Engineer: The target is a peptidase S9 prolyl oligopeptidase catalytic domain-containing protein from a Porticoccaceae bacterium: MQFWTNRGFAVIDLNYRGSSGFGRDYREKLYGKWGEYDIQDIQAAAEYFSQQQMIDKNRCIIRGSSAGGYTVLSALTKLTFFKTGACLYGIGDLQKLATDTHKFESKYLDTLIGDPLNQQEIYQQRSPINHIDDIDCPVIFLQGLKDKVVPPSQSQSMVDKLIQKDIAVEYVTFKDEGHGFKKPKNIEDALNRELSFYLNVLSLNQQ

The starting design is a 75-residue minibinder: GIVSQLLPNIRSLAEAIRRGEPDDDDEVLDRIEVLFMLFAQFEDEFPPEERREARRYLRYFEREAERIERELAER

Computed backbone of the complex, before any changes:
């Protein structure tokens, strides 16, 4: 996070991974973020800090990785507060993710017959890829091509749909990275590409 | 359905962690996080017995995640 604060960004950290707490505090924060953070909490936090004049409401960005990337995309489909967002190896299609992470399910036609149609509807309702028309701001995606946790198809599908809608999108890939970027040169490249994208979208010179 | 897809993934990760697999601590933490996110999205779709089973595994994952985070912080 020093990369952003050293460059004049105010950071409100809603991504719990890597918290300073141990034991019970870590467990409660990790579970709470996945079960308690919702779109309304994100908007309320952003509005509160804007009202306190701690952030510039005209330059707000949302970013997140992995499960946090799902939260980013969901927020962008439901809110107009953020001017742009970054999705780092994130999730746009919950049903596809569930099936891609376990091969065993491909043979369970009987299970699908036993499930009500409304369960498939819930997958679609909760997956950002089915709400692309509600995203009206530029988005940057960053993805390792060897990612076995969140396959590259998740980001690729979102990117393709946004391009079809004529939304400005940048898609940054790393052929030698899995889930999370580990090579220092790739981490630096990723951060600089993300920064450049924000500066272009926000027009730092605000002409 | 989501239960028939998600619960086996939860069981499989728990068994893999007990065997010391994957040996990439960052990958283990990320897989735990993804499964927690999926479960949080679809928890109400689980029948009560399967929901209780999944929650038991998630508590195990919480403890393992805490242990791994401590080990990474010491490096």
């Amino acid at each position: 996070m020093q990369f952003w604060t050293n460059r004049g960004f105010a950071v409100i950290d809603l991504n719990y991974r890597g918290s300073s707490g141990f034991g019970r505090d870590y467990r409660e924060k990790l579970y709470g973020k996945w079960g308690e953070y919702d779109i309304q909490d994100i908007q309320a936090a952003a509005e509160y800090f804007s009202q306190q004049q701690m952030i510039d409401k005209n330059r707000c960005i949302i970013r997140g990785s992995s499960a946090g990337g799902y939260t980013v995309l969901s927020a962008l489909t439901k809110l107009t507060f953020f001017k742009t967002g970054a999705c780092l190896y994130g999730i746009g299609d919950l049903q596809k993710l569930a099936t891609d992470t376990h091969k065993f399910e491909s043979k369970y036609l009987d299970t699908l017959i036993g499930d009500p149609l409304n369960q498939q509807e819930i997958y679609q309702q909760r997956s950002p890829i089915n709400h692309i028309d509600d995203i009206d701001c530029p988005v940057i995606f960053l993805q390792g091509l060897k990612d076995k946790v969140v396959p590259p198809s998740q980001s690729q599908s979102m990117v393709d749909k946004l391009i079809q809608k004529d939304i400005a999108v940048e898609y940054v890939t790393f052929k030698d990275e899995g889930h999370g970027f580990k090579k220092p040169k790739n981490i630096e490249d990723a951060l600089n590409r993300e920064l450049s994208f924000y500066l272009n979208v926000l027009s730092l010179n605000q002409q | 359905g989501i239960v028939s897809q998600l619960l086996p993934n939860i069981r499989s990760l728990a068994e893999a962690i007990r065997r010391g697999e994957p040996d990439d601590d960052d990958e283990v933490l990320d897989r735990i996080e993804v499964l927690f996110m999926l479960f949080a999205q679809f928890e109400d779709e689980f029948p009560p017995e399967e929901r209780r089973e999944a929650r038991r595994y998630l508590r195990y994952f919480e403890r393992e995640a805490e242990r791994i985070e401590r080990e990474l912080a010491e490096r």

How does it sit?

Analyst: It has no reliable placement on the target. Every structure and outcome here is computed, with nothing measured.

Engineer: Do N to Y at position 9, E to D at 33 and E to R at 66 raise, lower or preserve binding?

Analyst: They raise predicted binding and form the new baseline. The binder settles with its Y9 against target T101, while its D33 and R66 form salt bridges with target R27 and E28. Matching charges may help orient it, though no mutation earns separate credit.

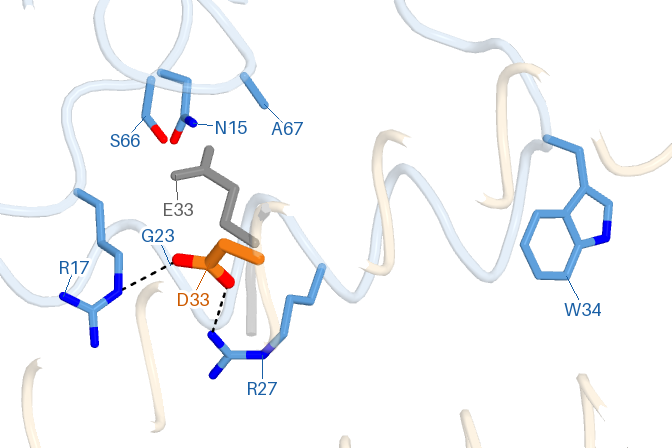
E to D at position 33, with the old side chain gray, the new orange, and target residues including R17 and R27 blue. Throughout, dashed lines are the polar contacts of just the one model drawn; the text goes by what most predictions agree on, which may be fewer bonds.

Engineer: Should I expect L to M at position 29 and D to L at 30 to change binding?

Analyst: Yes, much for the worse, with no dependable pose predicted. Binder L29 rested against target R17, while D30 paired with that arginine and touched target V149 and H179. Leucine cannot replace the charge, a likely cause.

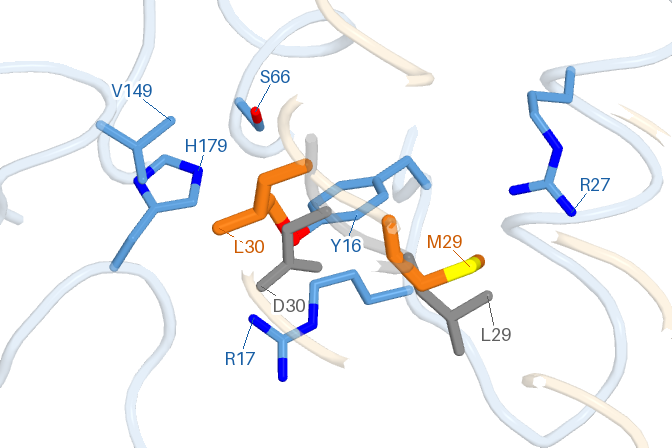
L to M at position 29 and D to L at 30, near target R17, V149 and H179.

Engineer: True or false: Y to F at position 9, D to T at 30, I to A at 32 and E to K at 43 would boost affinity.

Analyst: False; predicted affinity goes down, and placement becomes uncertain. Binder I32 and E43 only grazed the target, so suspicion falls on losing the D30 charge, or perhaps the hydroxyl of Y9, which lay against target T101.

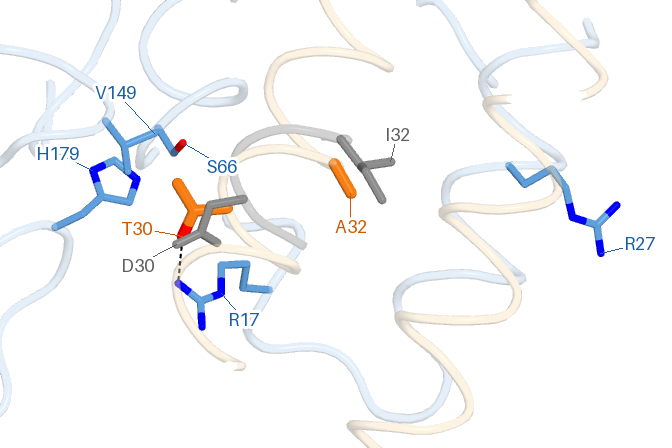
D to T at position 30 and I to A at 32, near target R17, R27 and H179.

Engineer: Does V to I at position 34 raise, lower or preserve binding?

Analyst: It raises predicted binding and is kept. Valine only brushed target S66, L97, V149 and V150, whereas isoleucine reaches target I91. Its extra carbon probably fills hydrophobic space. Binder D30 also gains a hydrogen bond to target H179.

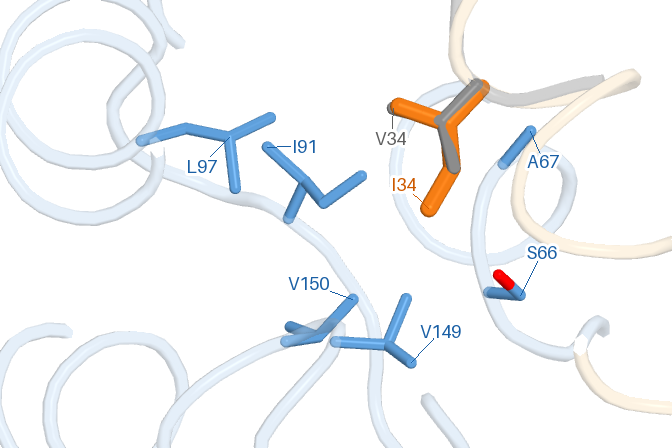
V to I at position 34, among target I91, L97, V149 and V150.

Engineer: Should I expect a change from I to M at position 10, L to V at 13, D to E at 26 and A to R at 40?

Analyst: Yes, a predicted change for the better, and all four join the baseline. The contacts don't clearly explain it. Binder M10 has no steady partner, V13 skims target E105, E26 loses the salt bridges to target R17 and K182, and R40 meets target W34 as alanine did.

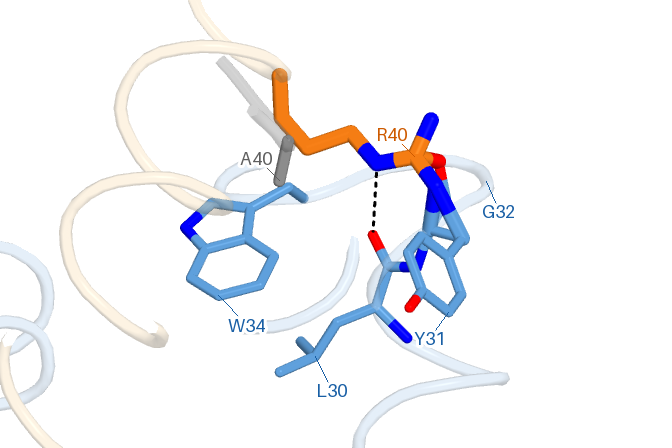
A to R at position 40, beside target Y31 and W34.

Engineer: True or false: D to F at position 30, D to N at 33, E to Q at 45 and E to S at 62 would boost affinity.

Analyst: False; predicted affinity falls sharply, leaving no trustworthy pose. These binder acids had engaged target H179, R17, N118 and Y31, respectively. Removing four negative charges probably suits this arginine-bearing surface poorly, and a ring at 30 may crowd it.

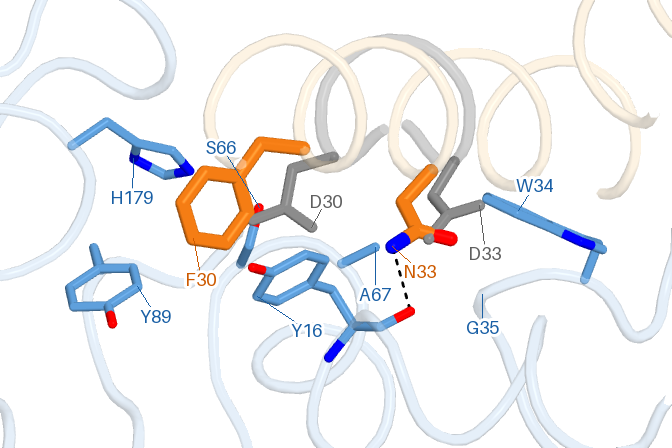
D to F at position 30 and D to N at 33, near target Y16, S66 and H179.

Engineer: Which way does binding go with E to Q at position 27, Q to A at 41, E to R at 45 and R to M at 66?

Analyst: Predicted binding drops, and the pose shifts. Binder A41 and R45 lack the former hydrogen bonds to target Y70 and N118, and Q27 loses target H179, although M66 settles against target R24. Alanine also gives up packing with target Y70 and L94, which may contribute.

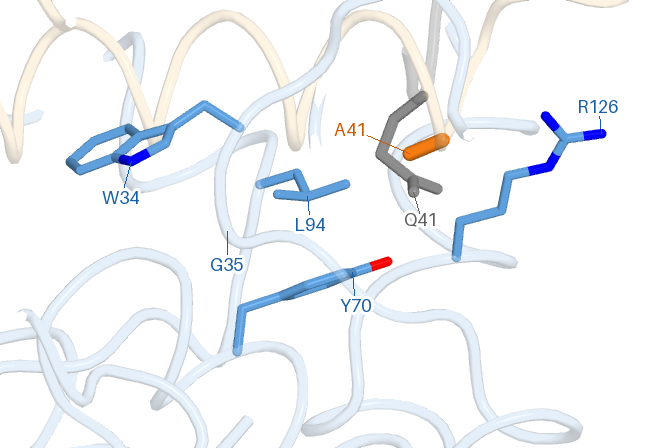
Q to A at position 41, near target Y70, L94 and R126.

Engineer: Should Q to L at position 41 and R to Q at 66 leave binding intact, or change it?

Analyst: They leave predicted binding about intact, so the baseline stands. Binder L41 loses the hydrogen bond to target Y70 but still lies against Y70 and L94, suggesting that bulk matters more there. Binder Q66 gives up only glancing contacts.

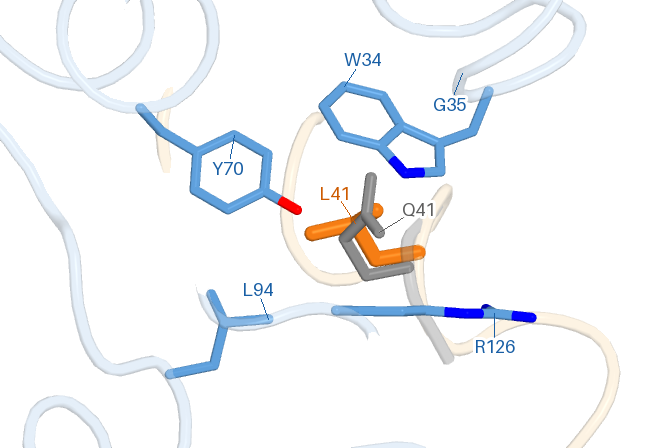
Q to L at position 41, near target Y70, L94 and R126.

Engineer: True or false: I to Y at position 2 and F to L at 36 would boost affinity.

Analyst: False; predicted affinity stays about level, and neither is kept. Binder Y2 trades contacts with target A98, D115 and Y123 for P116, while L36 meets target Y31 as phenylalanine did. Both positions appear somewhat tolerant.

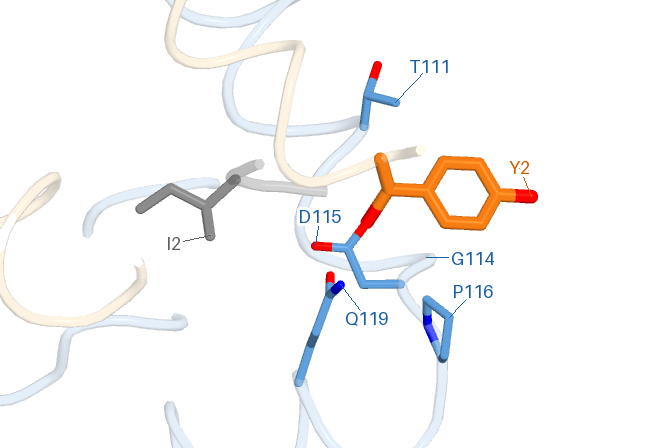
I to Y at position 2, near target D115, P116 and Q119, with the old binder laid onto the new pose.

Engineer: Do E to N at position 27, F to L at 36 and E to Y at 45 raise, lower or preserve binding?

Analyst: They lower predicted binding. Binder N27 loses target H179, and Y45 keeps target I122 but loses N118 and Q119. Binder L36 still meets target Y31 and was tolerated in the previous step, so the lost glutamates are likelier causes.

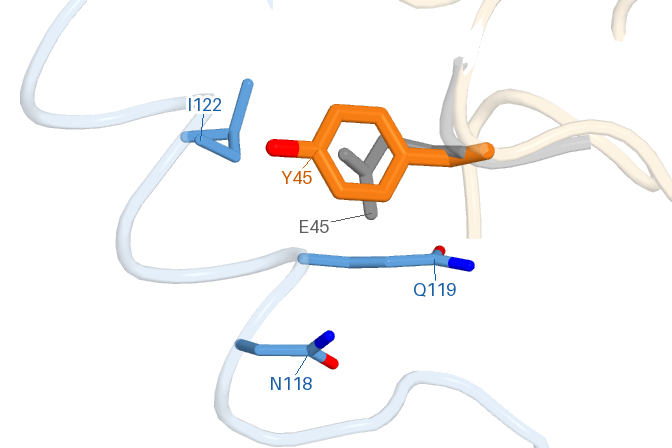
E to Y at position 45, beside target N118, Q119 and I122.

Engineer: Should I expect D to A at position 30 and R to A at 40 to change binding?

Analyst: Yes, the prediction is far worse. Binder A40 still contacts target W34, but A30 cannot hydrogen bond to target H179 and scarcely reaches it. That points toward the missing aspartate, without isolating it.

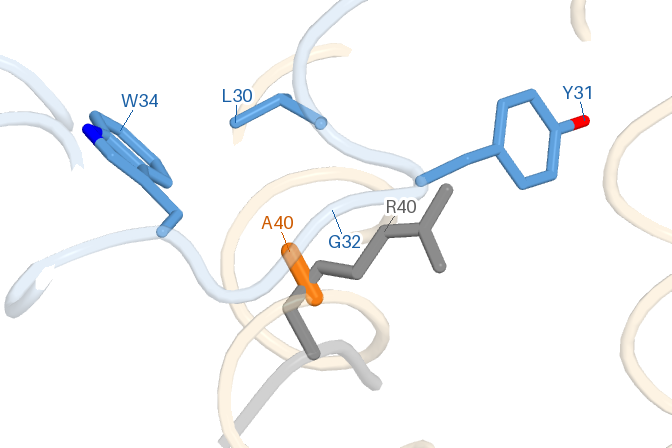
R to A at position 40, beside target L30 and W34.

Engineer: True or false: G to S at position 1, M to F at 37 and R to G at 40 would boost affinity.

Analyst: False; computed affinity goes down. Binder S1 gains a backbone hydrogen bond to target Q119 and F37 adds target A67 and I91, but G40 loses target W34. Glycine may also loosen the helix, outweighing those gains.

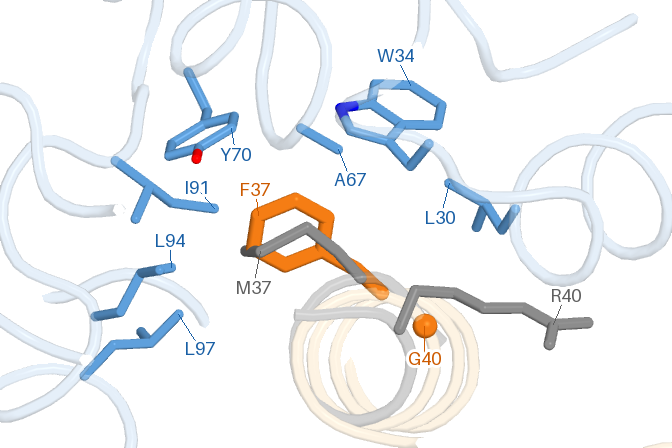
M to F at position 37 and R to G at 40, near target W34, Y70 and I91.

Engineer: Do Q to D at position 5 and M to F at 37 raise, lower or preserve binding?

Analyst: They raise predicted binding, and both are kept. Binder F37 retains methionine's contacts with target W34, Y70 and L94 and adds A67, I91 and L97, apparently filling a hydrophobic pocket. Where binder Q5 made faint contacts, D5 rests on target T99 and hydrogen bonds to Y123. Either mutation could contribute.

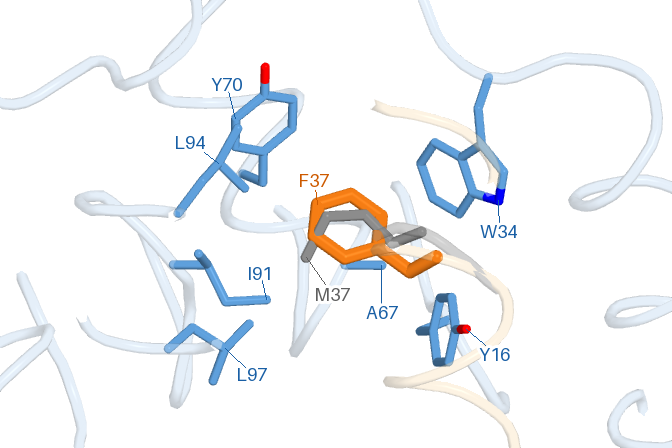
M to F at position 37, among target W34, A67, Y70, I91, L94 and L97.

Engineer: Should V to L at position 3, F to M at 37 and A to E at 65 leave binding intact, or change it?

Analyst: They change predicted binding for the worse, and the pose moves. Binder M37 holds only target Y70 and L94, while L3 and E65 lose contacts that were already marginal. The emptier pocket seems the likeliest reason.

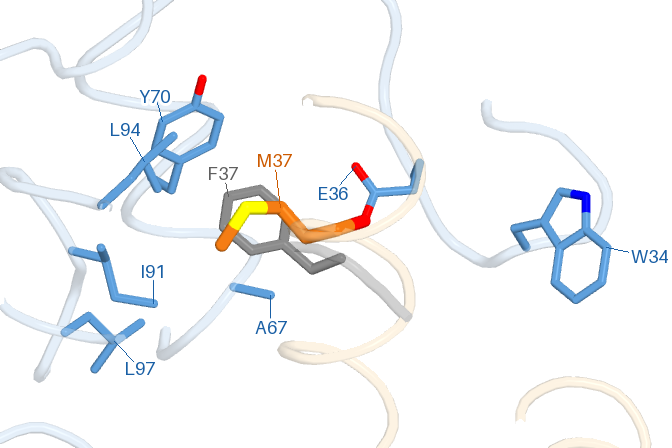
F to M at position 37, near target W34, Y70 and L94.

Engineer: True or false: F to R at position 37 would boost affinity.

Analyst: False; predicted affinity falls steeply, and no convincing pose remains. This mutation alone replaces the ring nestled among target W34, Y70, I91 and their neighbors with a charged group, which is probably costly to bury.

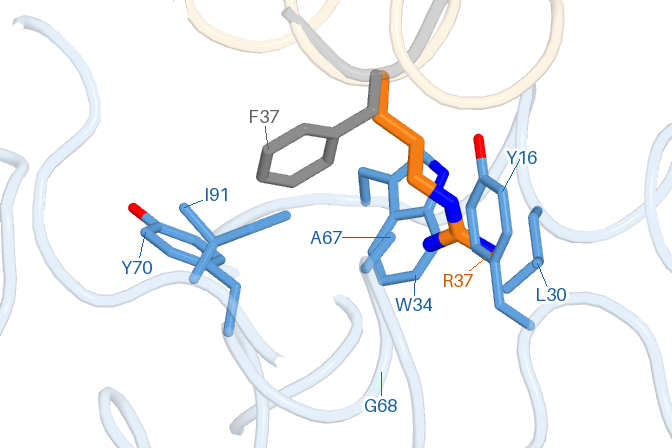
F to R at position 37, near target W34, Y70 and I91, with the variant laid onto the earlier design's pose.

Engineer: Which design comes out best?

Analyst: The baseline carrying D5, Y9, M10, V13, E26, D33, I34, F37, R40 and R66, predicted to be far better than the start, with a confident interface: GIVSDLLPYMRSVAEAIRRGEPDDDEEVLDRIDILFFLFRQFEDEFPPEERREARRYLRYFEREARRIERELAER

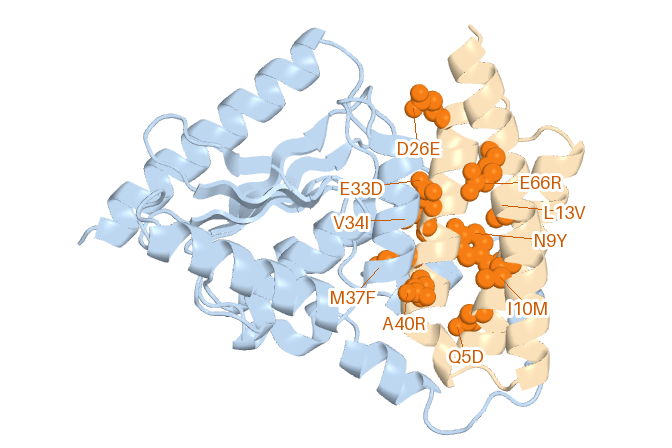
The whole final complex, with the target pale blue, the binder pale orange and side chains that differ from the start as orange spheres.

Engineer: What does this target want from a binder?

Analyst: The predictions favor a hydrophobic center on the binder's second helix: aromatic F37 in the target's W34 and Y70 pocket, I34 against target L97, V149 and V150, and packing from binder L38, Q41 and F42.

Around it they favor acids facing arginines, with binder E26, D30 and D33 at target R17, D33 and E69 at target R27, and E45 at target R126. On the first helix, binder D5 and Y9 supply hydrogen bonds to target Y123 and T101.

They disfavor arginine at binder position 37. Every step replacing binder D30, R40 or E45 also fares worse, although those mutations always come with others.